Q: Which surface of the target, a DUF956 family protein from Lentilactobacillus, does this nanobody cover?

Target sequence: MNKLLKFQTHNPLNQFVEKQVNANLFVNQLTAMAGSLTLGNTGVEFERQFKNGFIQIPYSEIKSVEVQIIFKKFYRGIFIETNEGQRFNFVTSKTKDLVHVFNRKLPSGKVKRYVHKKKARQ

Starting nanobody: QVQLVESGGGLVQAGGSLRLSCAASGSSFRFLDIGWYRQAPGKQRDFLAVITFEDERHYADSVKGRFTISRDNAKNTAYLQMNSLKVEDTAVYYCAAINVANPGKEYWGQGTQVTVSS

Folding the sequences together gives this model.
């Protein structure tokens, strides 16, 4: 969790909701935060379930959305990378629905399939 | 890091049943999505089933109604129950795992042979 994660009350980013899903935000291989992921008119909001914590990412701050596809066919989650280099891993069974919204909200080319980068060698 | 070992393969008559096991060792079985594939000689490796860490299950059309995937997190093991086996199910069966926190790394077992005789 980077500087966008907050543990106090916040003003809404969105005035109306286009899609809201349950999701897990993974902070490392051992820790997930369950919550509500909302895509609305202005951006992405994540609000932690039963605990304090939220993330707000305007669509204008999104560098890329990388779609995680596992076992060659299942939309499993997304990485959102911000223009400032923050990276968020959201995992949900509703990933395909989110991709449809991102395709409408983001410029062409920002939504792409996640491809694992191998370690470089000399 | 995750290591996977399949077991439970063998010779079975058509119409019979087998239960395959995929035992995982490593630090985070809880967040693994686990899948099963098979590969017959001269063919590409085919997807069969996946069980997510949230316990959601998905199947290839070719095995729906005959195969059931499950998991036991206390035993760090996933299972593939195969019923109504056909000769065309003969293959090497592989389990695979992905930690959803690092979805680019796929872990594979060595495979277990399943042979279905008529």

A: Mostly strands and their adjoining loops. The target presents F26, Q29 and L30 on one side, I70, F71 and F74 on the other, and R76 and V91 between them, with Y114 near the edge. All three CDRs and some framework residues touch it. Numbering is sequential along each chain, rather than by an antibody scheme. Every structure and binding outcome here is computed, with no experiment behind it.

Q: What do the binder substitutions T52I and G104S do?

A: Together they are predicted to diminish binding. In CDR2, T52 rests against target R76, whereas I52 turns to target F74, and binder E54 loses its salt bridge to R76. S104 in CDR3, like the glycine, only grazes the target. The lost charge pair may explain the decline.

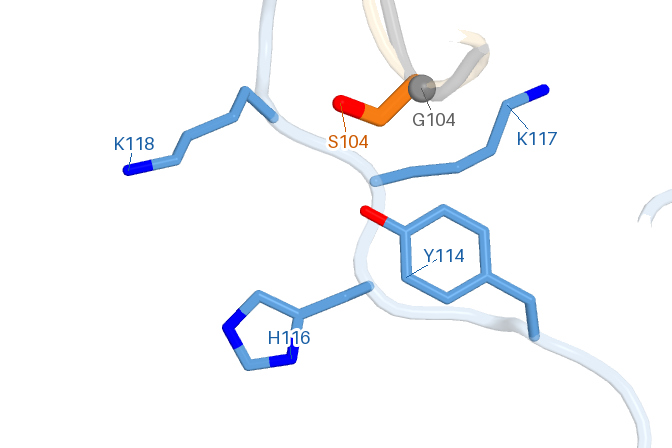
G104S beside target Y114, H116 and K117, with the old side chain gray, the new one orange and target residues blue. Throughout, dashed lines are the polar contacts of just the one model drawn; some don't hold up in repeat predictions, and the text doesn't count them.

Q: And A96W with I98T, both in CDR3?

A: This mutant is predicted to diminish binding sharply. W96 reaches target F71, which alanine only brushes, but T98 gives up isoleucine's contact with target I70 and F71. A polar side chain may suit that greasy patch poorly, or the tryptophan may crowd it.

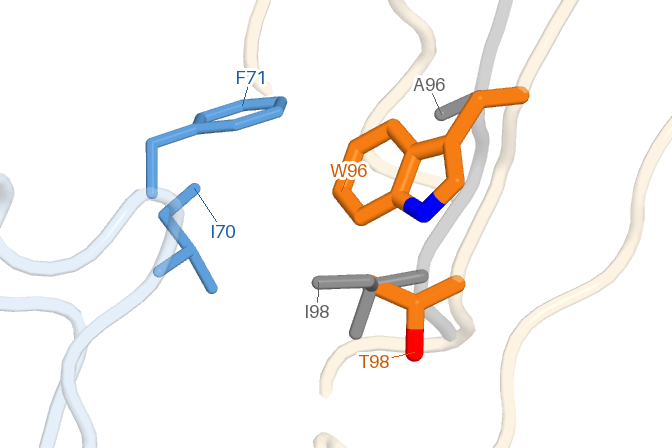
I98T and A96W with target I70 and F71.

Q: What about A101L alone, in CDR3?

A: It is predicted to diminish binding. Leucine keeps alanine's contacts with target F26 and Q29 and adds N28, but the backbone hydrogen bond to target N89 disappears, and binder V100 leaves target V91. The extra bulk seems to shift the loop in this setting.

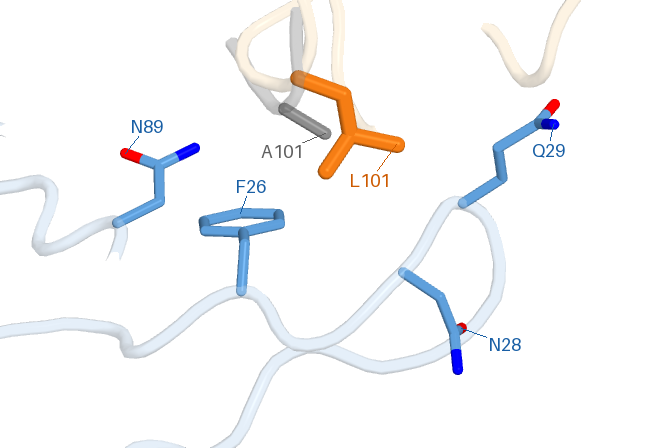
A101L with target F26, N28, Q29 and N89.

Q: How does F31D with K105R fare?

A: The pair is predicted to diminish binding greatly. In CDR1, F31 lies against target F26, L30 and A32, while aspartate merely skims target Q29. Position 105 in CDR3 is peripheral with either side chain, so the missing hydrophobic ring is the likelier cause.

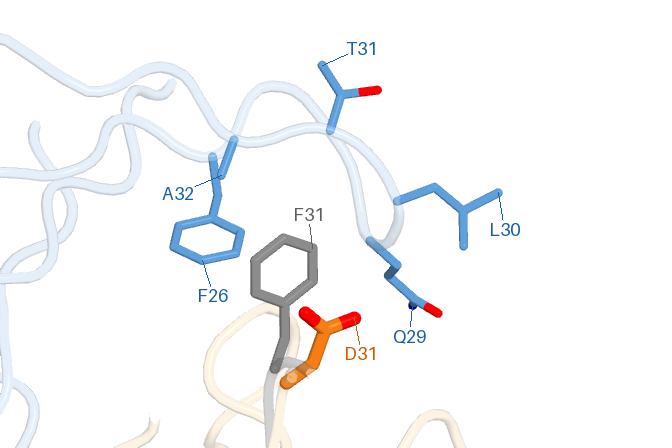
F31D with target F26, Q29, L30 and A32.

Q: What if F31T, V50S, N99I and P103E come together?

A: They are predicted to diminish binding by a wide margin. Binder T31 retains only target F26, S50 keeps target F71 but loses F74, and I99 has little of asparagine's contact with target Q29. E103 drops proline's contact with target Q68, though its backbone bonds to target H116. Reduced nonpolar packing is a plausible cause.

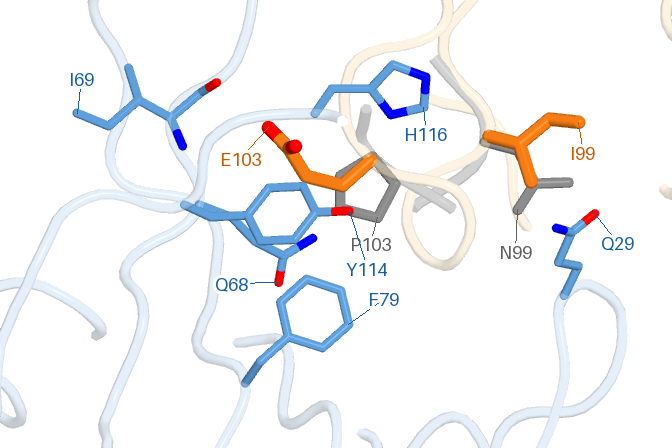
P103E and N99I with target Q29, Q68, F79, Y114 and H116.

Q: And F31N with G104D?

A: This combination is also predicted to diminish binding steeply. N31 hydrogen-bonds to the backbone of target Q29, and D104 to target Y114, but the packing of binder F31 is gone. The new polar bonds apparently cannot replace it, although no mutant changes position 31 alone.

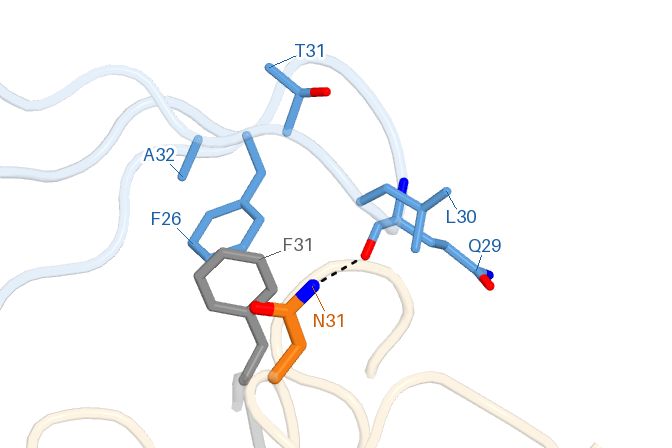
F31N with target F26, Q29, L30 and A32.

Q: What happens with S27D and A101K?

A: They are predicted to diminish binding severely, and no reliable bound arrangement emerges. S27 in CDR1 scarcely meets target L30, whereas A101 sits against target F26 and Q29. A charge beside that ring could be costly, but there are no new contacts to judge by.

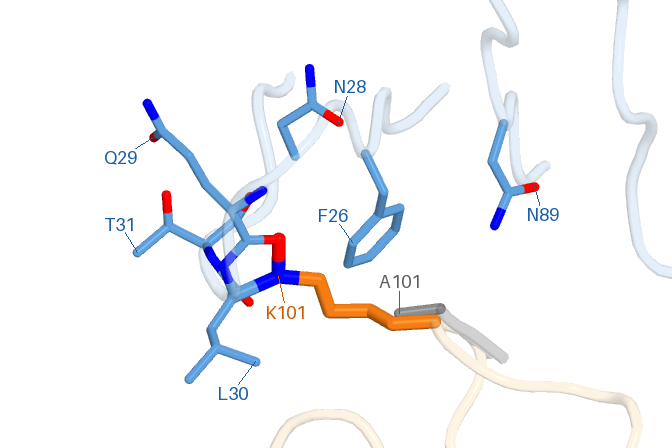
A101K with target F26, Q29 and N89.

Q: How about S27R, F53N, E54D and P103S?

A: The set is predicted to diminish binding. R27 finds no lasting partner, and D54 preserves the salt bridge to target R76. N53 trades packing on target F26 and R76 for a hydrogen bond to R76. S103 trades packing on target Q68, F79 and Y114 for a backbone bond to H116. Again, polar bonds seem a poor exchange for close-fitting rings.

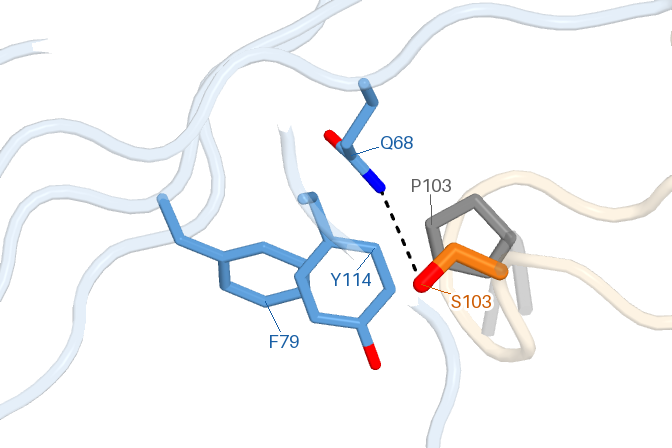
P103S with target Q68, F79 and Y114.

Q: What comes of F53W, E54W, A96L and N99Y?

A: These substitutions are predicted to diminish binding. W53 keeps target F26 and swaps R76 for N24 and V91. W54 spreads over target R76, V91, T92 and S93, but cannot form glutamate's salt bridge. L96 reaches target F71, and Y99 stays on target Q29. The added bulk may not repay the lost charge pair.

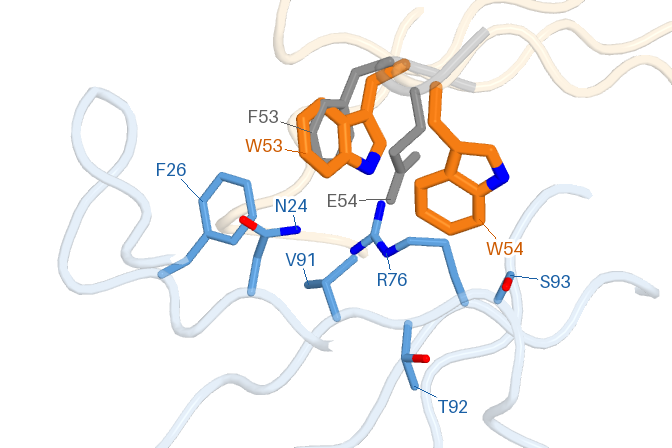
E54W and F53W with target N24, F26, R76, V91 and S93.

Q: And D33L with T52K?

A: The mutant is predicted to diminish binding drastically, leaving no dependable model of the complex. D33 in CDR1 touches target I70 and pairs with target R76, which T52 also contacts. Removing an acid and adding a base beside that arginine probably turns attraction into repulsion.

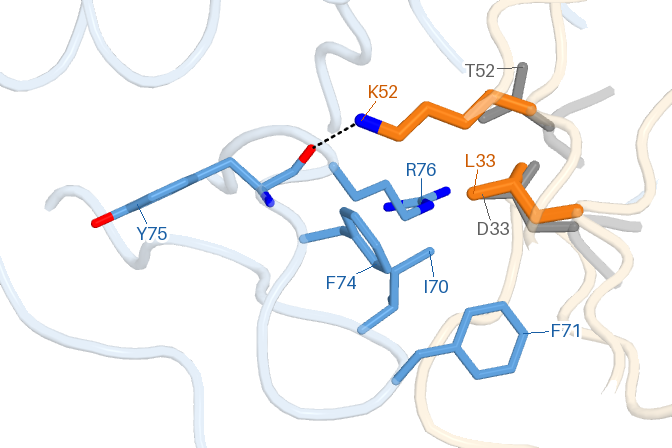
D33L and T52K with target I70, F74 and R76.

Q: What does G35A do, in CDR1?

A: It is predicted to boost binding. Glycine hardly reaches target F71, while alanine's methyl group sits against the ring, probably filling a small gap. The gain comes even though binder Y37 loses its packing and backbone hydrogen bond with F71. G35A is carried forward into the best design so far.

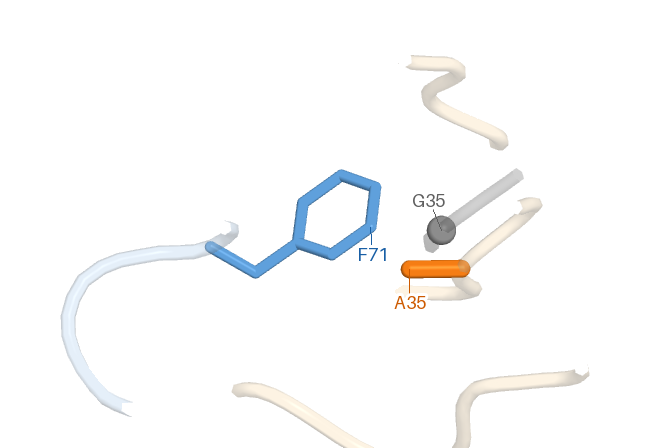
G35A with target F71.

Q: On that background, what about F53W and G104R?

A: The two are predicted to diminish binding. W53 keeps target N24 and F26 but loses phenylalanine's contact with R76. Unlike glycine, R104 packs against target Y114 and forms a salt bridge with target E66, but it also approaches the positive target R87. That repulsion or the lost R76 contact could outweigh the gains.

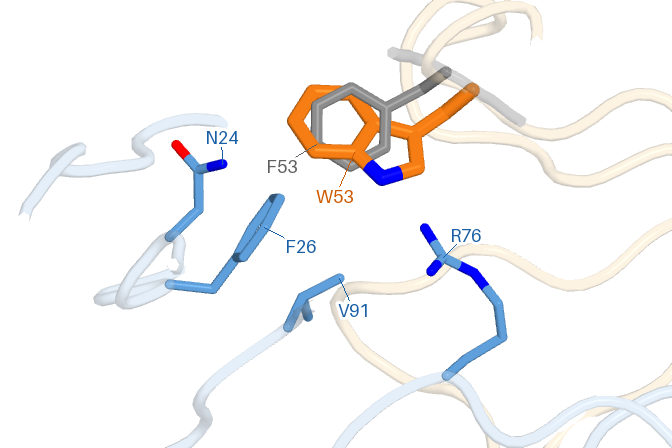
F53W with target N24, F26 and R76.

Q: What about V100Q with A101L?

A: This pair is predicted to boost binding. Q100 keeps valine's contacts with target F26 and V91, loses R76 and hydrogen-bonds to target Q68. L101 extends beyond target F26 and Q29 to L30 and T31. Both positions lose their backbone bonds to target N89. Since A101L alone is unfavorable in the starting design, leucine seems to depend on its setting, perhaps on Q100 or A35. Both substitutions are kept.

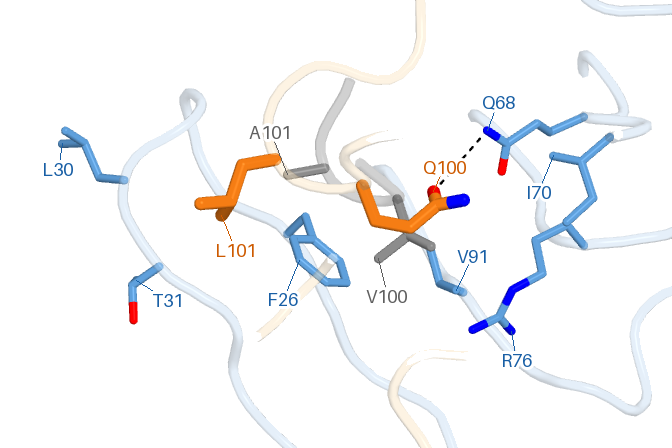
V100Q and A101L with target F26, L30, T31, Q68 and V91.

Q: How do I98Q, L101E, E106R and Y107P fare, all in CDR3?

A: They are predicted to diminish binding heavily, with no trustworthy placement on the target. Beforehand, I98 covers target I70 and F71, and L101 covers target F26 and L30, while E106 and Y107 make little contact. Polar replacements at the hydrophobic sites may be responsible, and proline could distort the loop.

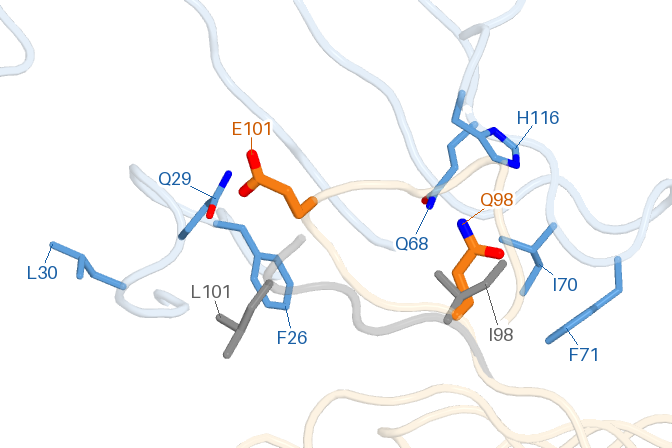
L101E and I98Q laid onto the earlier design's pose, with target F26, L30, I70 and F71.

Q: And F53W, E54D, N102R and K105Y?

A: This mutant is predicted to diminish binding. D54 holds the salt bridge to target R76, R102 adds a hydrogen bond to target Q29, and Y105 reaches target K117 and K119, where lysine has no stable contact. However, W53 loses target R76 and V91. Every F53W mutant gives up that R76 contact, which suggests phenylalanine fits better.

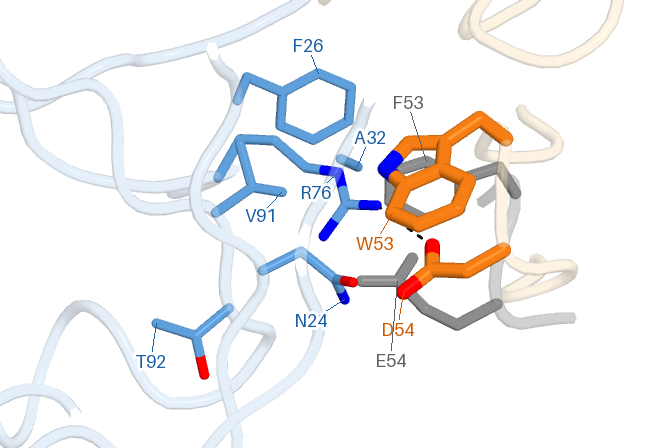
F53W and E54D with target N24, F26, R76 and V91.

Q: What of V50M, D55G, I98A and K105Y?

A: Together they are predicted to boost binding, and all are kept. M50 in CDR2 touches target F71 and F74 as valine does, and A98 retains isoleucine's contacts with target I70 and F71, so a small nonpolar residue appears sufficient there. Position 55 stays off the interface. Y105 settles against target H116, and binder Q100 gains a backbone bond to target N89. The contacts do not single out one cause.

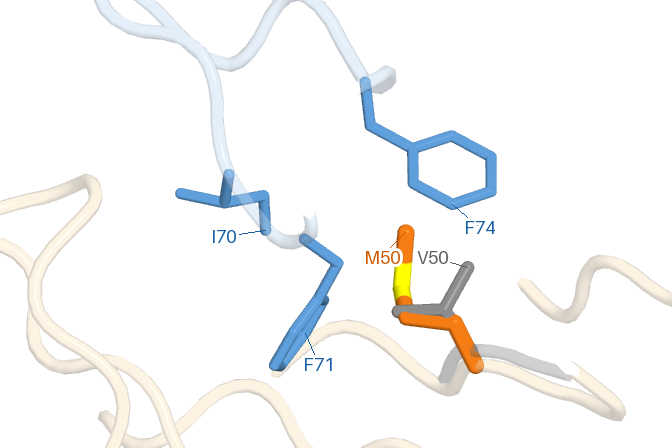
V50M with target I70, F71 and F74.

Q: Which design is best overall?

A: The one carrying G35A, V50M, D55G, I98A, V100Q, A101L and K105Y. It is predicted to bind far better than the start, with a confidently modelled interface.

Final sequence: QVQLVESGGGLVQAGGSLRLSCAASGSSFRFLDIAWYRQAPGKQRDFLAMITFEGERHYADSVKGRFTISRDNAKNTAYLQMNSLKVEDTAVYYCAAANQLNPGYEYWGQGTQVTVSS

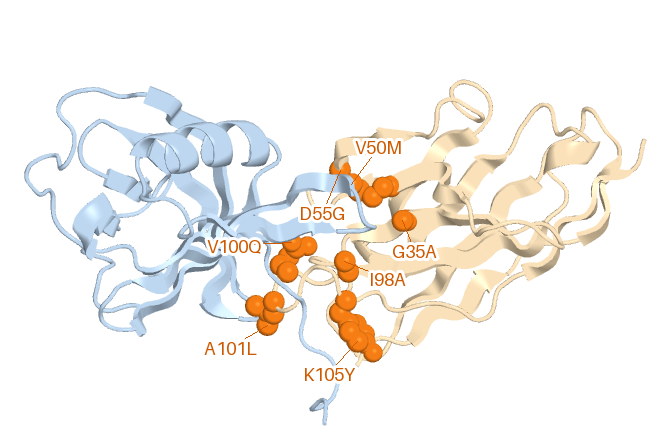
The whole final complex, with the target pale blue, the binder pale orange and side chains that differ from the start as orange spheres.

Q: So what does this target want from a binder?

A: The predictions favor nonpolar cover for its hydrophobic patches and acids around its R76. Target I70, F71 and F74 are met by binder A35, F47, M50, A96 and A98, with alanine at 35 the only gain shown in isolation. Around target F26, they favor phenylalanine at binder 31 and 53, with Q100 and L101 taken together. Binder D33 and E54 pair with target R76, and binder P103 fits against target Q68, F79 and Y114.

The predictions disfavor mutants with polar residues at binder 31 or 98, a charge at 101, tryptophan at 53, bulk at 96, or fewer acids near target R76. These warnings come from combined substitutions, so each is an inference. Across them, a new hydrogen bond seldom appears to make up for lost hydrophobic packing.